# Minibinder design against Microvirga FlbT

The binder covered a largely helical surface, bordered by strands and loops, on the flagellar biosynthesis repressor FlbT from Microvirga. The structures and binding effects described here were all computed, and however believable, none was measured.

Target sequence: MTAKMRFSLKAGERIFINGAVLTVSQKVTLSLLNDARFLLESHVLQLADATTPMRQLYFVVQALLINPREEEQGMIAFHKIYDALLVVISDETTKAQLKNVGDLVARKRTFEALKVIRKLFENVESQPASTSVVMPEKAA

Starting minibinder, 71 residues: MLDIEEYRIRRVRRSDDGVEEIIELEGNGVRLRLEKYRDGSSVLIVRTREAVYVYRFDSEDRVLEVRRFEN

Structure prediction before any mutation:
Amino acid sequence: MTAKMRFSLKAGERIFINGAVLTVSQKVTLSLLNDARFLLESHVLQLADATTPMRQLYFVVQALLINPREEEQGMIAFHKIYDALLVVISDETTKAQLKNVGDLVARKRTFEALKVIRKLFENVESQPASTSVVMPEKAA
Amino acid sequence: MLDIEEYRIRRVRRSDDGVEEIIELEGNGVRLRLEKYRDGSSVLIVRTREAVYVYRFDSEDRVLEVRRFEN
Repeated sequence: MTAKMRFSLKAGERIFINGAVLTVSQKVTLSLLNDARFLLESHVLQLADATTPMRQLYFVVQALLINPREEEQGMIAFHKIYDALLVVISDETTKAQLKNVGDLVARKRTFEALKVIRKLFENVESQPASTSVVMPEKAA
Repeated sequence: MLDIEEYRIRRVRRSDDGVEEIIELEGNGVRLRLEKYRDGSSVLIVRTREAVYVYRFDSEDRVLEVRRFEN
């Protein structure tokens, strides 16, 4: 049986998996053999570092993955940012991927949604003229 | 840092100053706050390291405004 995903953890690095936070005393390579709600510490986005609307979307989906008990509240926050992104993004390829994110989140495939969003904010941030969220001037 | 208690999402119901409901992400300070008003409109406030984002929505959840205020 081939592993669905393989990843390495450094000594002291943390992983969230199915509600538990684990750490390792030495470097280890783990293989996931089936689906799990998981998030590597290296993939965690802090809200302070969610500097763009696409990164803010990532943060909210991350919170849904970590806090499934608070799903109703998290989905409300998700849809607000999601709807704002759909209005302000003009690139049709990016919009199509955002709609894929919406479907994945609705089907509770939140880890897969995070992967799509990560690729999106890497792409959006490399194309500032046509796909950037419109930002007003600084207010005093 | 992966501290799952810092990613809690709360709902607070209020009846003063026209605010019907508040949804917050809890952590070391409130950083994301959605205020839903009695007239059906809402405002989402997101504080990041570099800026505060304010998103305004009408009663049909249409986006009225996205503003960025640099810290």

At each step, a script made substitutions in the current lead, the best design so far, and the variant was compared with that lead. All substitutions refer to the binder.

## Around target Phe59 and Gln46

Step 1 combined p.Tyr7Ile, p.Leu25Arg and p.Val66Gly. Binder loop residue Tyr7 had hydrogen-bonded to target Gln46 and Asn67 and lain against Phe59 and Ile66. Binder Leu25 in strand 2 had also met target Phe59, while binder Val66 in strand 6 had only grazed the target. With these included, the binder was predicted to underperform the starting design badly. No reliable pose emerged. Putting a charge beside target Phe59 may have hurt, but no substitution was isolated.

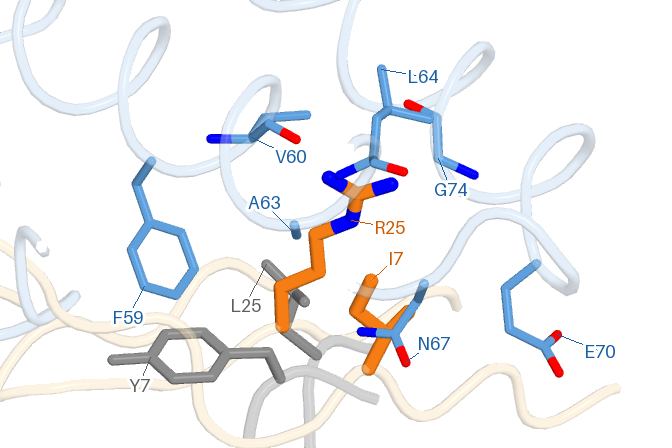
Substitutions p.Tyr7Ile and p.Leu25Arg, overlaid on the earlier pose near target Phe59, Ala63 and Asn67, with old side chains gray, new ones orange and target residues blue. Each close-up shows one of several predicted models, with close polar atoms joined by dashes; some don't hold up in repeat predictions, and the text doesn't count them.

Step 2 made p.Val30Ile in strand 3, where valine had had no lasting target contact. This variant's predicted binding was much stronger than that of the starting design. The isoleucine nestled against target Leu47, Ala50 and Phe59, and binder Tyr55 gained contact with target Pro53. One extra carbon probably brought the side chain within reach of this hydrophobic patch. The variant became the current lead.

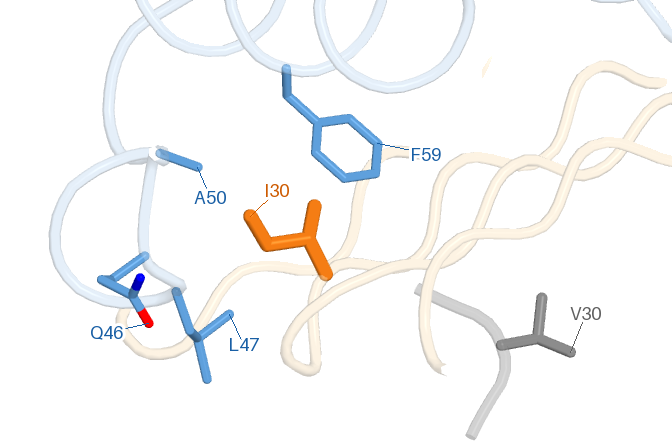
Substitution p.Val30Ile beside target Leu47, Ala50 and Phe59, with the old binder overlaid on the new pose.

Step 3 introduced p.Asn28Asp in a loop, where asparagine had hydrogen-bonded to target Gln46 and the backbone of Leu45. With it, the binder ranked far below the current lead in predicted binding. Aspartate merely brushed those residues, and binder Leu2 and Tyr7 also lost contacts. The amide was probably needed as a hydrogen-bond donor, a role that a carboxylate cannot fill.

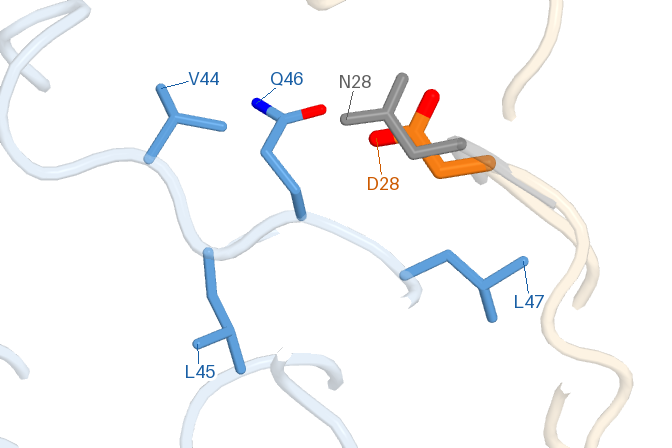
Substitution p.Asn28Asp near target Leu45, Gln46 and Leu47.

## Target Arg14 and the helical face

Step 4 tried p.Met1His at the N-terminus, where methionine had lightly touched target Arg14, Glu41 and Gln46. The variant was predicted to be strongly affinity-lowering. Histidine made only glancing contact with target Glu41 and Gln46, and binder Tyr55 lost its packing against target Pro53. These small changes did not explain so large a drop.

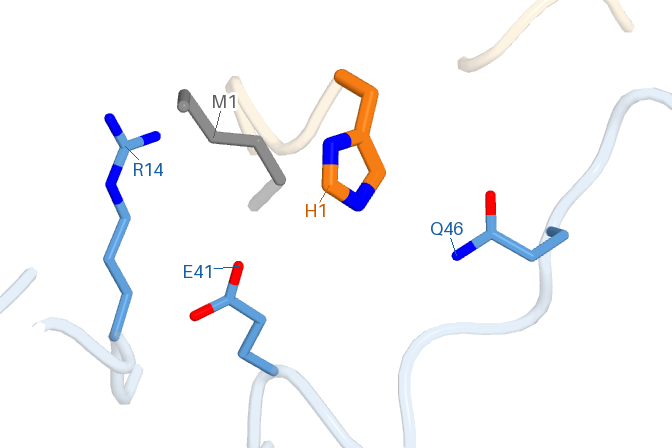
Substitution p.Met1His near target Arg14, Glu41 and Gln46.

Step 5 joined p.Arg8Leu, p.Gly27Met and p.Asp61Glu. Binder Arg8 in strand 1 and Gly27 in strand 2 had skimmed target Asn67 and Phe59, respectively, and binder loop residue Asp61 had formed a salt bridge with target Lys80. As long as it carried all three, the binder was expected to fall far short of the current lead. It could not be placed with confidence, so the cause remained open, though crowding at the former glycine was one possibility.

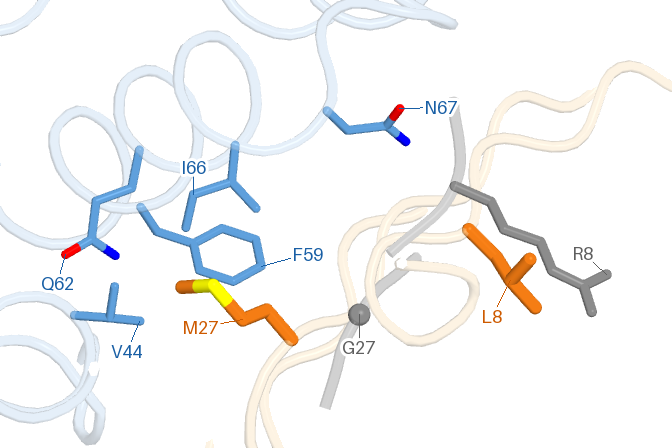
Substitutions p.Gly27Met and p.Arg8Leu near target Phe59, Gln62, Ile66 and Asn67.

Step 6 brought p.Ile23Phe, p.Glu50Phe and p.Glu65Arg. The isoleucine in strand 2 had rested on target Gln73 and Ile76, the loop glutamate had grazed target Thr51, and binder Glu65 in strand 6 had met target Met135. Computed binding was far weaker than that of the current lead. Added bulk or the reversed charge could have been responsible, but there was no dependable pose to inspect.

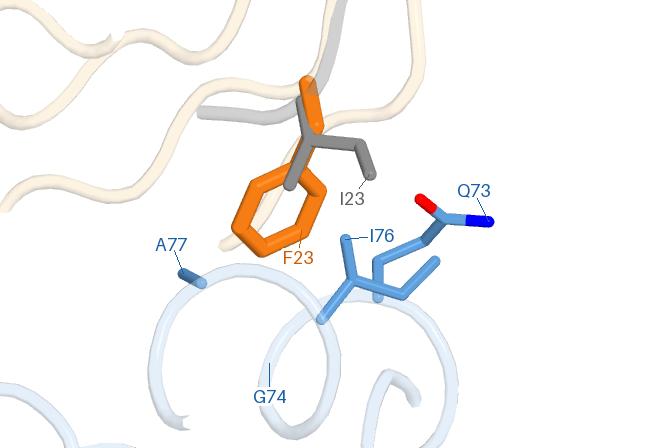
Substitution p.Ile23Phe beside target Gln73, Ile76 and Ala77.

Step 7 combined p.Met1His, p.Tyr53Trp and p.Val66Ile. Binder Met1 had made only light contacts. Binder Tyr53 in strand 5 had hydrogen-bonded to the backbone of target Thr51 and packed against Thr51, Pro53 and Gln56, while binder Val66 had leaned on target Val133. With these changes, the binder ranked above the current lead in predicted binding, and all three were carried forward.

The tryptophan gave up the hydrogen bond but covered target Thr52, Pro53 and Gln56. The histidine hydrogen-bonded to target Arg14, and the isoleucine made only faint contacts. A broader ring against proline was a plausible source of the gain, especially as p.Met1His alone had fared poorly, but the credit could not be assigned.

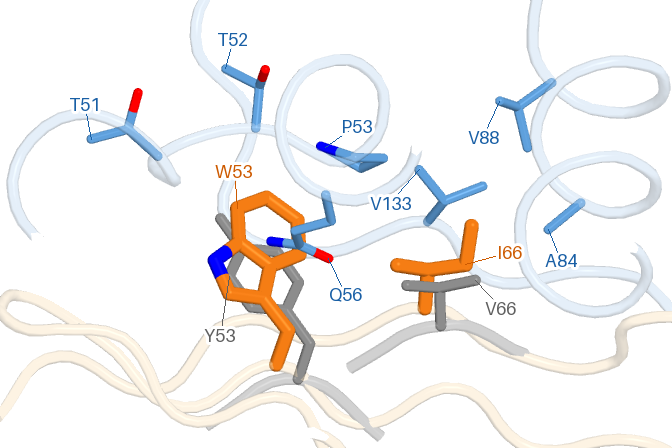
Substitutions p.Tyr53Trp and p.Val66Ile with target Thr52, Pro53, Gln56, Val88 and Val133.

## From target Phe16 to Pro53

Step 8 made p.Ile4Phe in the N-terminal loop, where isoleucine had sat against target Phe16, Val21 and Ile66. The variant was predicted to be roughly affinity-preserving and was not adopted. Phenylalanine met the same residues, while binder Leu2 lost contact with target Ile15. The patch apparently accepted a larger hydrophobic group without rewarding it.

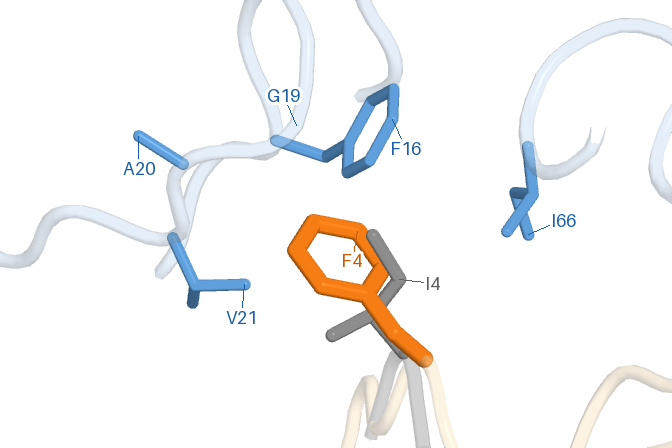
Substitution p.Ile4Phe beside target Phe16, Val21 and Ile66.

Step 9 grouped p.Ile4Val, p.Phe57Ile and p.Arg68Glu. Binder Ile4 had occupied that same patch, Phe57 in strand 5 had lain along target Lys80, and binder Arg68 in strand 6 had lacked a steady partner. With the three included, the binder was predicted to trail the current lead by a wide margin. Valine and isoleucine kept their predecessors' partners, glutamate found none, and binder Leu34 picked up target Ile76. The contacts did not account for the loss.

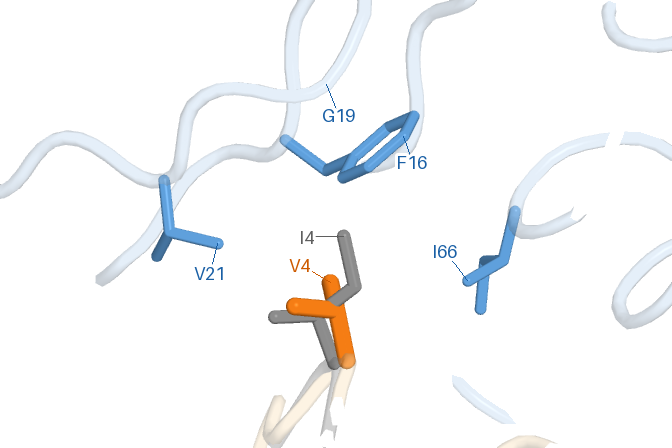
Substitution p.Ile4Val beside target Phe16, Val21 and Ile66.

Step 10 applied p.Asn28Leu, p.Tyr55Phe and p.Arg68Gln. The asparagine had hydrogen-bonded to target Leu45 and Gln46. The tyrosine, in strand 5, had hydrogen-bonded to target Gln56 while contacting Pro53 and Ala84, and the arginine had held no stable contact. Modelled binding was much weaker than that of the current lead, and the pose was uncertain. Removing the hydrogen-bonding groups at binder positions 28 and 55 was a likely contributor.

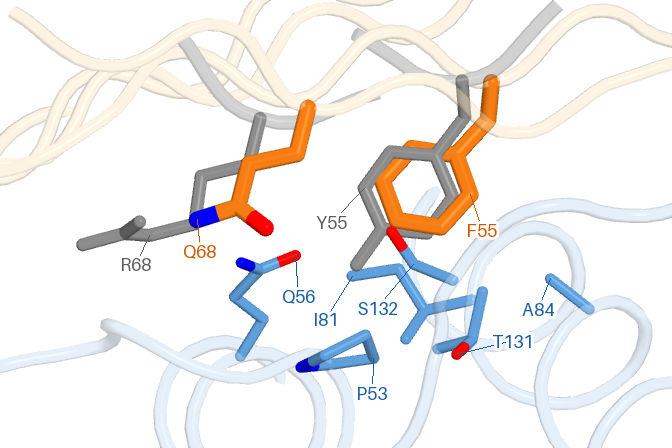
Substitutions p.Tyr55Phe and p.Arg68Gln with target Pro53, Gln56, Ala84 and Ser132.

Step 11 tested p.Gly27Leu, where glycine had just reached target Phe59. With leucine, the binder was expected to rank below the current lead. The new side chain packed against target Phe59, Gln62 and Ile66. Binder Tyr7, however, lost its hydrogen bond and packing with target Gln62, though it gained packing with Asn67. The leucine may have displaced an interaction worth more than those it added.

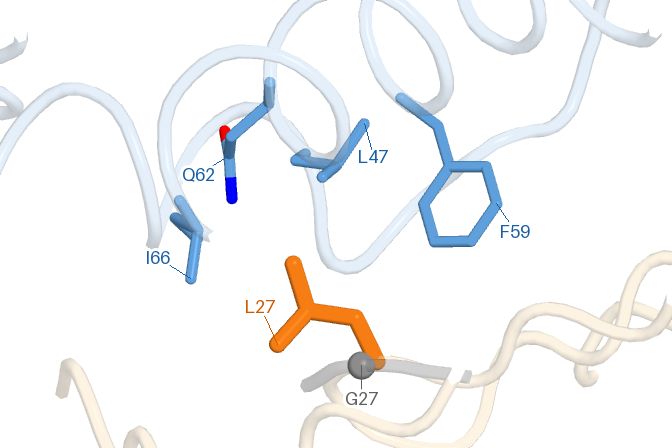
Substitution p.Gly27Leu among target Phe59, Gln62 and Ile66.

Step 12 made p.Trp53Asn, replacing the ring that had covered target Thr52, Pro53 and Gln56. The prediction marked this variant as sharply affinity-lowering. Asparagine hydrogen-bonded to the backbone of target Thr51, as the original tyrosine had, but packed only against Gln56. This suggested that aromatic coverage of the proline mattered more than the hydrogen bond.

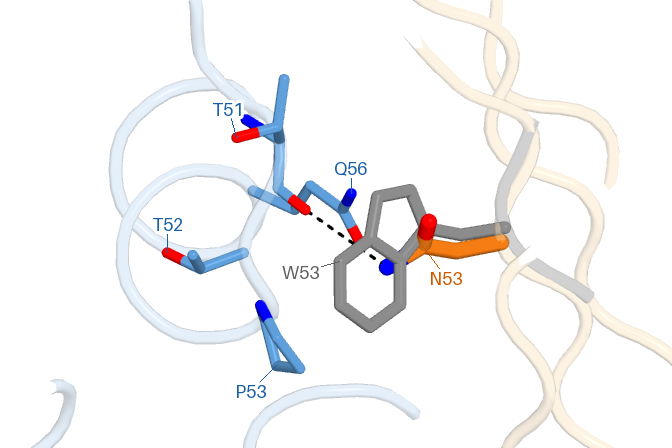
Substitution p.Trp53Asn beside target Thr51, Thr52, Pro53 and Gln56.

## Around target Ala84 and Val88

Step 13 combined p.Arg8Gln, p.Tyr55Phe and p.Glu60Arg. The arginine had brushed target Asn67, the tyrosine had engaged target Pro53, Gln56 and Ala84, and the loop glutamate had had no regular partner. Carrying these, the binder was predicted to underperform the current lead severely, and no trustworthy pose was found. As in step 10, losing the hydroxyl that bonded to target Gln56 was a suspect, but p.Tyr55Phe was never tried alone.

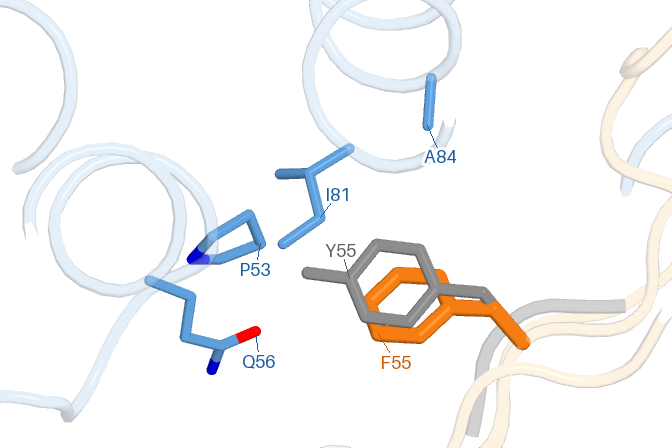
Substitution p.Tyr55Phe, overlaid on the earlier pose near target Pro53, Gln56, Ile81 and Ala84.

Step 14 introduced p.Ile66Tyr in strand 6, where the binder's isoleucine had lightly touched target Ala84, Val88 and Val133. This variant's predicted binding was far weaker than that of the current lead. Tyrosine settled against target Val88, while binder Ile30 lost contact with target Leu45. The bulky ring may have shifted the binder's seating, though the contacts offered little explanation.

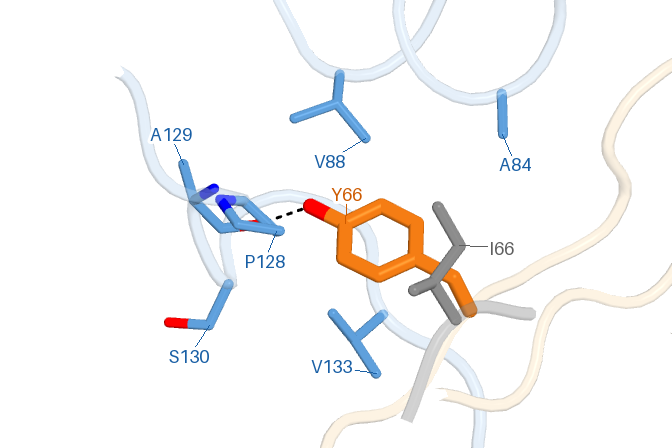
Substitution p.Ile66Tyr near target Ala84, Val88 and Val133.

## Beneath the binder's N-terminal loop and first strand

Step 15 brought three loop substitutions, p.Tyr7Phe, p.Arg49Met and p.Asp58His. The tyrosine had hydrogen-bonded to target Gln62 and Asn67 and packed against Gln62, Ala63 and Ile66. The arginine had rested on target Leu47 and Ala48, and the aspartate had made no persistent contact. With these changes, the binder ranked below the current lead in computed binding.

Phenylalanine kept the backbone bond to target Asn67 and reached Phe59, but could not hydrogen-bond to Gln62. Methionine kept the arginine's partners, and histidine found none. Binder Asp61 lost its salt bridge to target Lys80, which instead bonded to the backbone of binder Glu60. Either polar loss could have contributed.

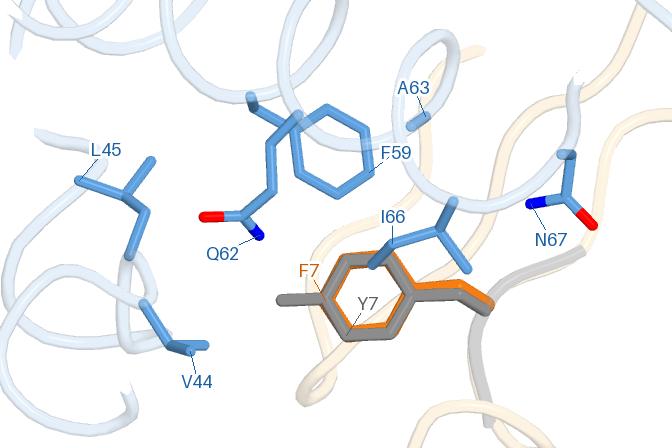
Substitution p.Tyr7Phe among target Phe59, Gln62, Ile66 and Asn67.

Step 16 tried p.His1Gln, where histidine had both hydrogen-bonded to and lain against target Arg14. The variant was classed as roughly affinity-preserving in the prediction, and histidine stayed. Glutamine retained the packing without the hydrogen bond, which implied that this bond contributed little.

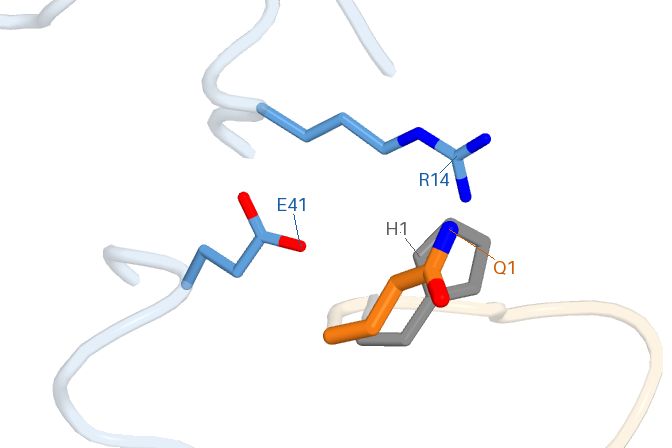
Substitution p.His1Gln near target Arg14 and Glu41.

Step 17 combined p.Ile9Ser, p.Leu32Val and p.Thr48Ala. The isoleucine in strand 1 had contacted target Ala63, Asn67, Glu70, Gln73 and Gly74. The leucine in strand 3 had skimmed target Phe59, Val60, Ala77 and Ile81, and the loop threonine had sat on target Ala50. With all three included, the binder was predicted to outbind the current lead, which it replaced.

Serine hydrogen-bonded to target Glu70 through both side chain and backbone, valine packed against target Phe59, and alanine kept the contact with target Ala50. A small hydroxyl plausibly suited the acidic neighbour, but the three effects were not separated.

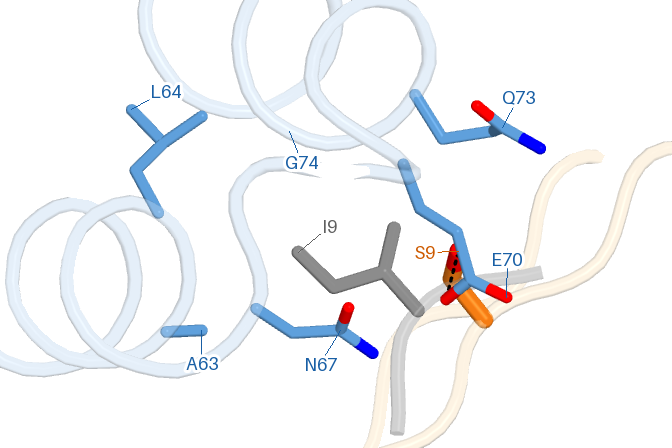
Substitution p.Ile9Ser beside target Asn67, Glu70 and Gln73.

## The whole interface

The best design came from step 17 and carried p.Met1His, p.Ile9Ser, p.Val30Ile, p.Leu32Val, p.Thr48Ala, p.Tyr53Trp and p.Val66Ile. It was predicted to bind far better than the starting design, with a confidently modelled interface.

Final sequence: HLDIEEYRSRRVRRSDDGVEEIIELEGNGIRVRLEKYRDGSSVLIVRAREAVWVYRFDSEDRVLEIRRFEN

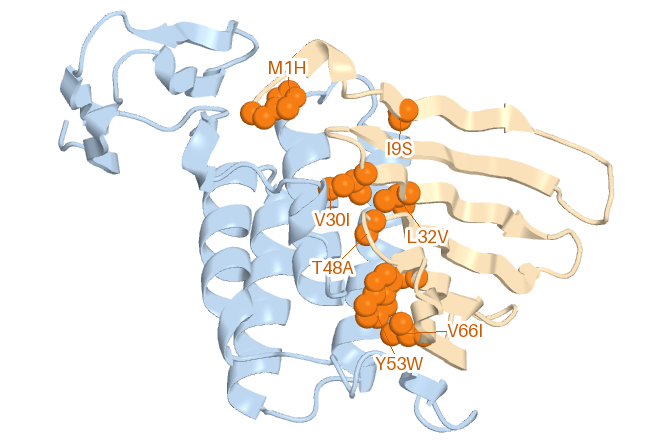
The final complex, with the target pale blue, the binder pale orange and side chains that differ from the start as orange spheres.

The predictions favored hydrophobic packing supported by specific hydrogen bonds. The clearest preferences in the binder were isoleucine at position 30 for target Leu47, Ala50 and Phe59, a large aromatic at 53 over target Pro53, and asparagine at 28 for target Leu45 and Gln46.

Grouped substitutions gave weaker support for hydroxyl groups on binder Tyr7, Ser9 and Tyr55, which bonded to target Gln62, Glu70 and Gln56, respectively, and for the salt bridge from binder Asp61 to target Lys80. Binder Leu2 and Ile4 covered target Phe16 and Val21, with phenylalanine doing about as well at position 4.

In the binder, the predictions disfavored a carboxylate at 28, a small polar residue at 53, and added bulk at 27 or 66, even where that bulk made new contacts with the target.